The surface covered by this nanobody lies on the UPF0102 protein Niako_0418 and spans one face of a helix, a neighbouring strand and several loops. Every verdict on binding here rests on computed scores of modelled structures, with nothing measured by experiment.

Target sequence: MSYQHHDTGKKGEDMAVDYLQQQRFTILDRNWRYARFEVDVIASRDQVLHIIEVKTRTNLLFGYPEESVSKKKINSMIRSADAYMRKNPQWRQVQFNILSITLLKDQPPEFFFIEDVYL

Starting nanobody: QVQLQESGGGLVQPGGSLRLSCAASGFRFNRLAMSWVRQAPGKGLEVVSDIAPFGSAKYYADSVRGRFTISRDNAKNTLYLQMNSLKPEDTAVYYCAKPGDGSLDELDIYRGPGTQVTVSS

Numbering is sequential along each chain, not by an antibody scheme. The binder's CDR2 loop lies against the target helix around Asp82. CDR1 follows target Arg92 to Val94 and reaches Asp116, while CDR3 meets Arg92 and Gln93. Each round makes one change to the running best, initially the starting nanobody, and is judged against it.

Round 1 changes Ala52 to His in CDR2, where the alanine rests against target Asp82. The variant ranks lower and is dropped. It cannot be placed reliably on the target, so no contacts explain the loss.

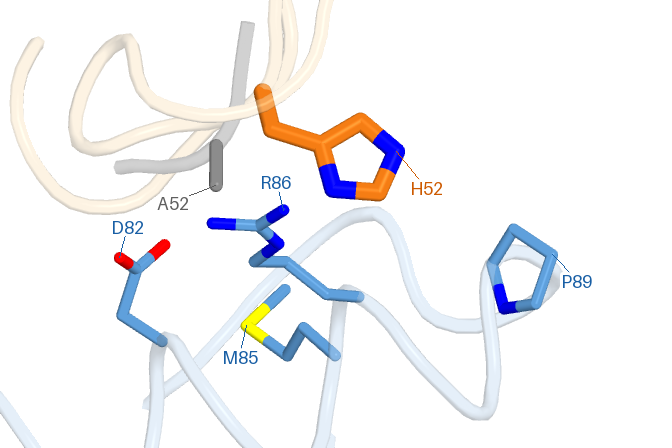
Ala52 to His, with the old side chain gray, the new one orange, and target Asp82, Met85, Arg86 and Pro89 blue. Only one of the repeated predictions is pictured each time, with dashes for its possible hydrogen bonds; the text follows the consensus of the predictions, so the two can differ.

Round 2 changes Leu32 to Phe in CDR1, where the leucine leans on target Gln93. This is a predicted gain, and Phe32 joins the running best. The ring touches the same glutamine and may cover it somewhat better, though the contacts show no clear reason.

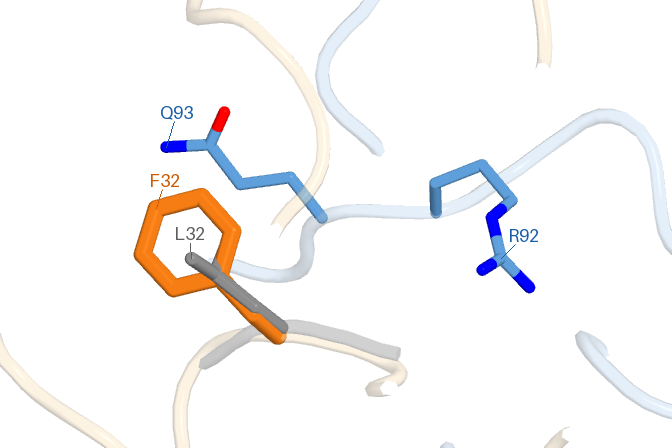
Leu32 to Phe, beside target Arg92 and Gln93.

Round 3 changes Arg28 to Asp. This CDR1 arginine forms a salt bridge with target Asp116 and lies against Tyr118. The predicted loss is large, and Arg28 stays. No dependable model of the complex emerges, but a carboxylate here would plausibly turn attraction to Asp116 into repulsion.

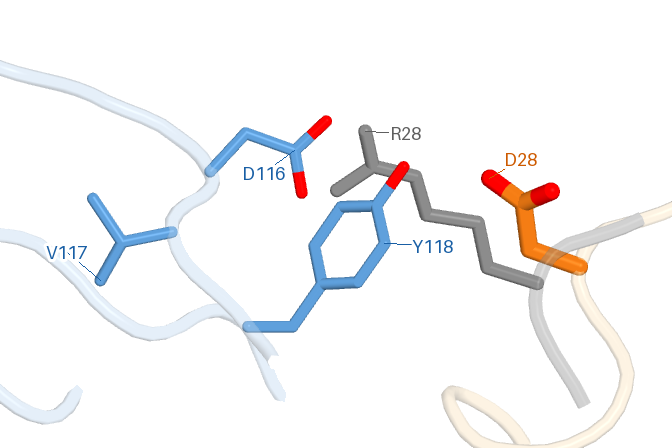
Arg28 to Asp, with target Asp116, Val117 and Tyr118.

Round 4 changes Pro99 to Tyr in CDR3, where the proline sits against target Arg92. The design ranks far lower, so Pro99 remains. The binder's placement becomes uncertain; perhaps the compact, rigid proline shapes the loop in a way tyrosine cannot.

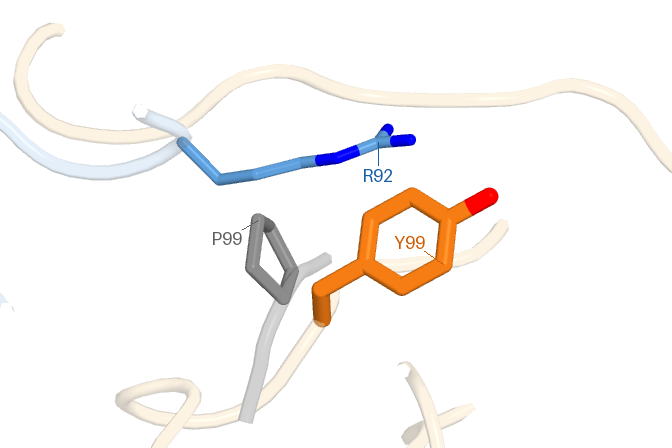
Pro99 to Tyr, next to target Arg92.

Round 5 changes Lys58 to Thr at a CDR2 position with no lasting target contact. The change is predicted to be helpful and is carried forward. Threonine makes no lasting contact either, but the backbone of binder Gly102 gains a hydrogen bond to target Gln93, suggesting an indirect effect on how the loops settle.

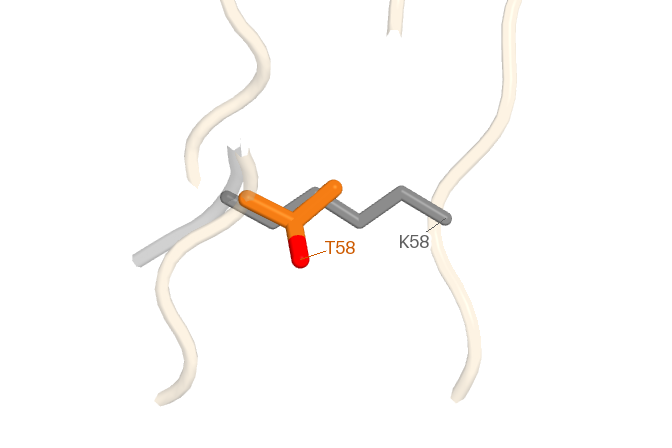
Lys58 to Thr, with no target residue close enough to draw.

Round 6 changes Ser56 to Gly in CDR2. The serine hydrogen-bonds to target Asp82 through both backbone and side chain. Glycine is predicted to destabilize the complex greatly and is not kept. Only the backbone bond survives, so the missing hydroxyl and a looser loop are likely costs.

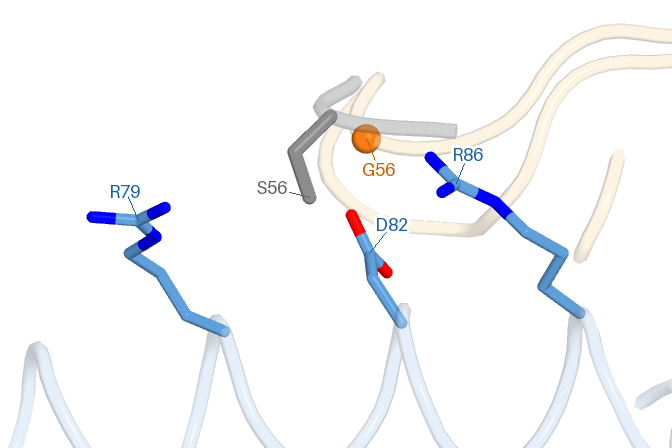
Ser56 to Gly, near target Arg79, Asp82 and Arg86.

Round 7 changes Ser56 to Tyr, replacing the same partner of target Asp82. This variant is far superior by the score and becomes the running best. Tyrosine retains the backbone bond and lies across target Ile78, Arg79 and Asp82. Its broad contact with the helix probably more than repays the serine's lost side-chain bond.

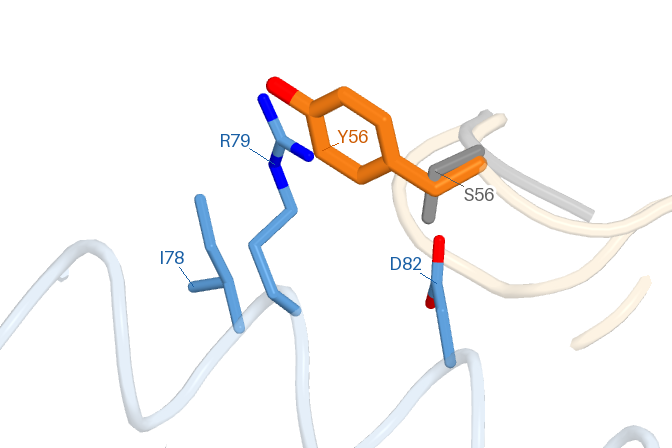
Ser56 to Tyr, with target Ile78, Arg79 and Asp82.

Round 8 changes Ala33 to Glu in CDR1. The alanine touches target Arg92, and their backbones share a hydrogen bond. The ranking is about level, and Ala33 stays. Glutamate keeps those contacts and adds a salt bridge to Arg92, but binder Ser35 loses its hydrogen bond and binder Asp50 its salt bridge to that arginine. The new partner seems merely to displace the old ones.

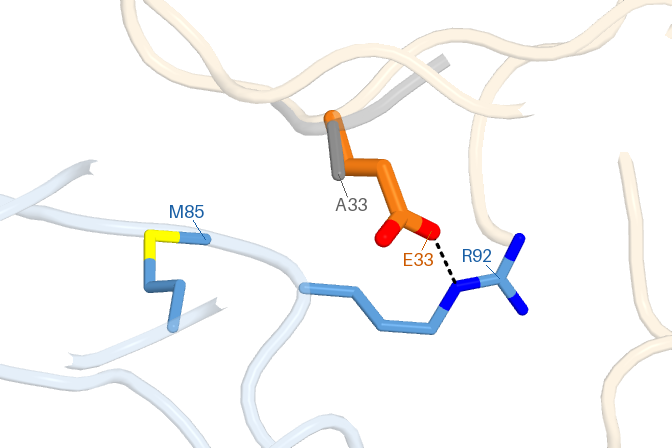
Ala33 to Glu, beside target Met85 and Arg92.

Round 9 changes Tyr56 to Asn, where the ring covers target Ile78, Arg79 and Asp82. A large predicted loss follows, leaving Tyr56 in place. The variant has no trustworthy bound arrangement; presumably a short amide cannot cover the helix as the ring does.

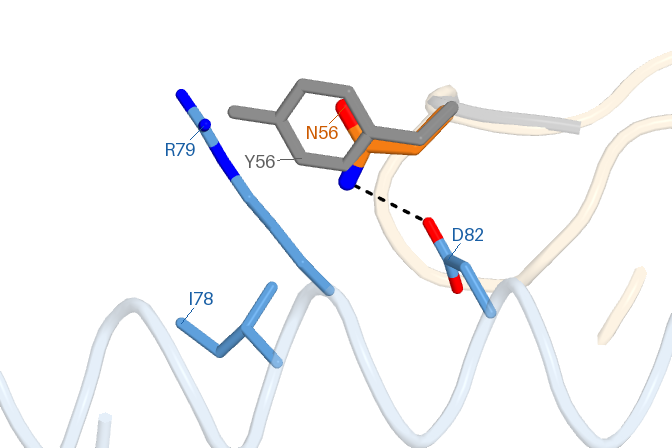
Tyr56 to Asn, with target Ile78, Arg79 and Asp82.

Round 10 changes Ser103 to Thr in CDR3, where the serine only grazes target Gln47. The change is predicted to be harmless but no improvement, and is not adopted. Threonine has no persistent target contact, which suggests a peripheral position.

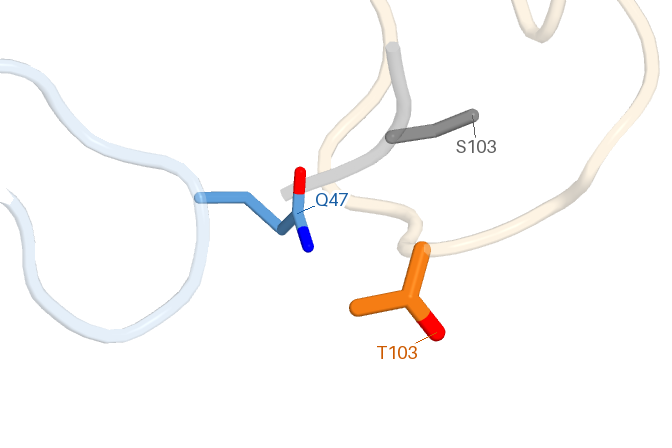
Ser103 to Thr, near target Gln47.

Round 11 changes Ala52 to Asn, at the methyl group beside target Asp82. The result is far inferior by the score and is discarded. Without a reliable structure the cause is uncertain, but asparagine, like histidine, may bury polar atoms close to the backbone without suitable partners.

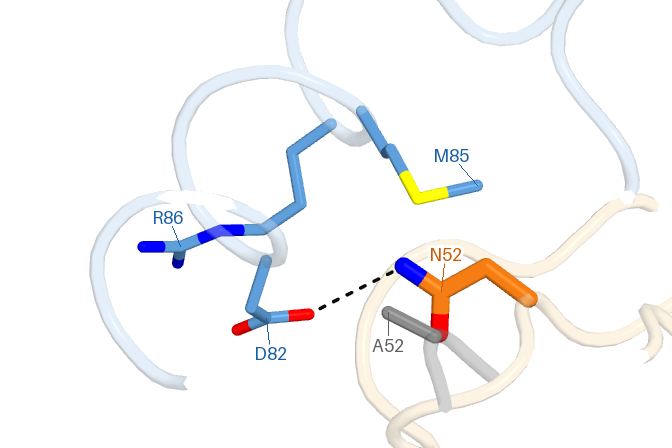
Ala52 to Asn, with target Asp82, Met85 and Arg86.

Round 12 changes Met34 to Asp in CDR1, where the methionine just brushes target Arg92. The ranking hardly moves, and Met34 is retained. Aspartate has no regular target contact, while binder Leu104 regains a contact with target Gln47 that lapsed in round 7. Position 34 usually points into a nanobody's core, so a charge could carry a folding cost that this comparison misses.

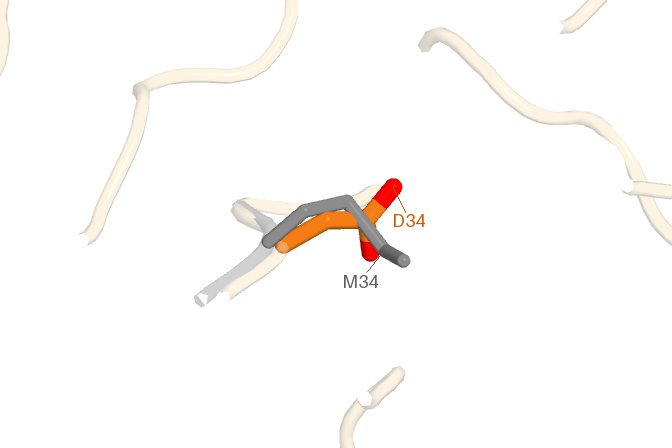
Met34 to Asp, with no target residue near enough to show.

Round 13 changes Leu104 to Pro in CDR3. In the running best, this leucine does not consistently reach the target. There is no clear predicted gain or loss, so Leu104 stays. Proline rests against target Gln47, a contact that appears to be worth little.

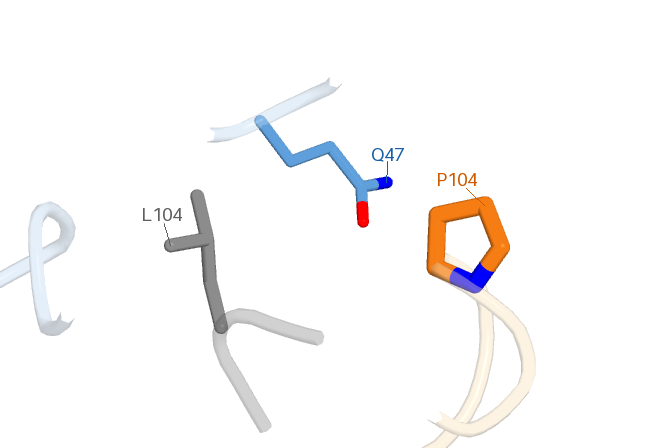
Leu104 to Pro near target Gln47, with the old binder laid onto the new pose.

Round 14 changes Phe32 to Leu, restoring the starting residue against target Gln93. The two designs rank about equally, and Phe32 remains. Leucine touches the same glutamine. The ring's advantage in round 2 may therefore depend on the rest of the binder, which has since changed at positions 56 and 58.

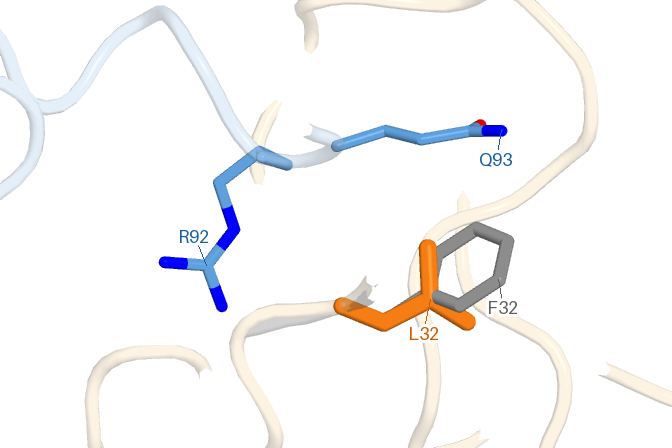
Phe32 to Leu, beside target Arg92 and Gln93.

Round 15 changes Ala52 to Tyr, again at the alanine touching target Asp82. It is predicted to be neutral, and the running best keeps alanine. Tyrosine spreads over target Asp82, Met85 and Arg86. Size alone thus cannot explain the histidine and asparagine results; the larger ring may pack well enough to offset the cost of fitting it in.

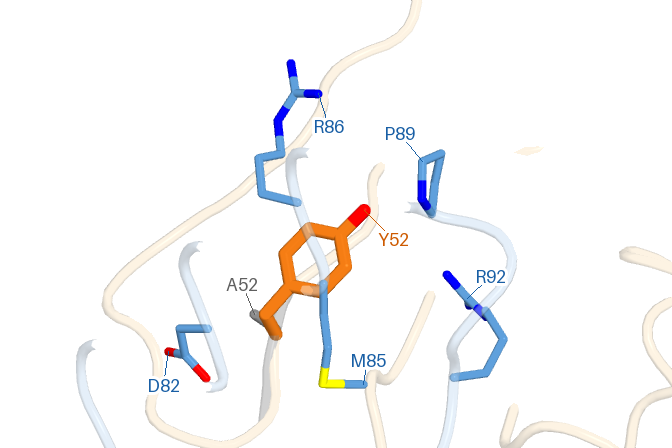
Ala52 to Tyr, with target Asp82, Met85, Arg86, Pro89 and Arg92.

Round 16 changes Arg31 to Pro in CDR1. The arginine pairs its backbone with that of target Val94, forms a salt bridge with Asp116 and hydrogen-bonds to the Val117 backbone. By the score little changes, and Arg31 stays. Proline keeps only the Val94 bond, presumably through its carbonyl, while binder Tyr59 gains contact with target Arg86. That may compensate, or binder Arg28 may suffice as a partner for Asp116.

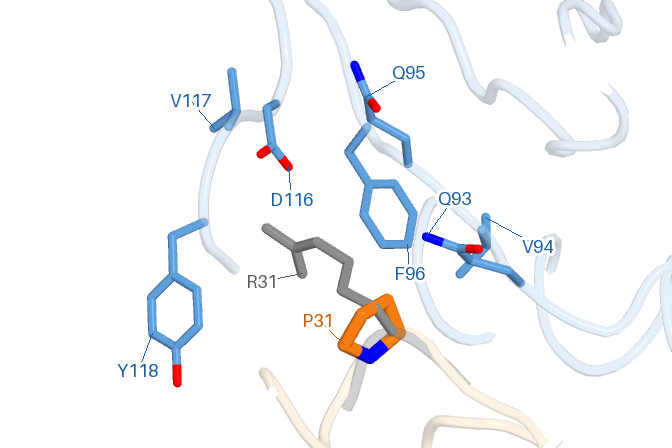
Arg31 to Pro, with target Gln93 through Phe96 and Asp116 through Tyr118.

Round 17 changes Ala33 to Pro, where the alanine touches target Arg92 and bonds to its backbone. This is predicted to be very harmful and is rejected. Proline still touches Arg92, but the backbone bond disappears, as do the links from binder Ser35 and Asp50. Glutamate also lost those side-chain links, yet kept the backbone bond and added a salt bridge. Proline offers no such replacement, and its lack of an amide hydrogen is probably central.

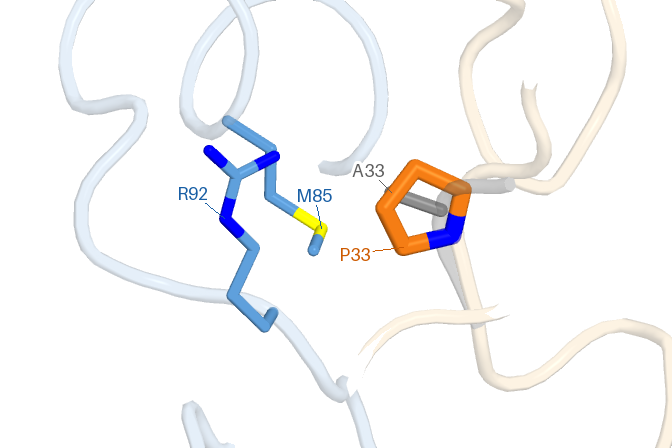
Ala33 to Pro, beside target Met85 and Arg92.

The best design overall is the one from round 7, carrying Leu32 to Phe, Lys58 to Thr and Ser56 to Tyr. It ranks far higher than the start, and its interface is predicted with moderate confidence.

Final sequence: QVQLQESGGGLVQPGGSLRLSCAASGFRFNRFAMSWVRQAPGKGLEVVSDIAPFGYATYYADSVRGRFTISRDNAKNTLYLQMNSLKPEDTAVYYCAKPGDGSLDELDIYRGPGTQVTVSS

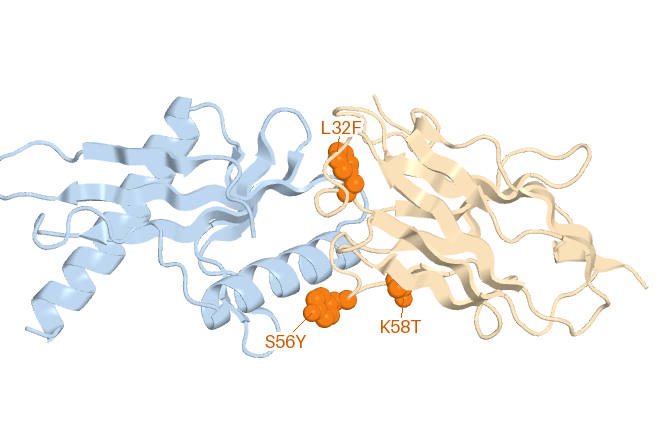
The whole final complex, with the target pale blue, the binder pale orange and side chains that differ from the start as orange spheres.

Against this target's helix, the predictions favor tyrosine at binder position 56, covering target Ile78, Arg79 and Asp82 while the CDR2 backbone hydrogen-bonds to Asp82. Binder Pro53 and Phe54 add nonpolar contact, though neither is varied. Position 52 accepts alanine or tyrosine, and threonine is preferred to lysine at 58, apparently indirectly.

Around target Arg92, they favor a free backbone NH at binder position 33 and proline at 99, with Ser35 and Asp50 as polar partners. Phenylalanine or leucine at 32 covers target Gln93, and arginine at 28 pairs with target Asp116. Binder positions 31, 103 and 104 tolerate the changes tried. For predicted binding, the choices to avoid are aspartate at 28, proline at 33, histidine or asparagine at 52, glycine or asparagine at 56, and tyrosine at 99.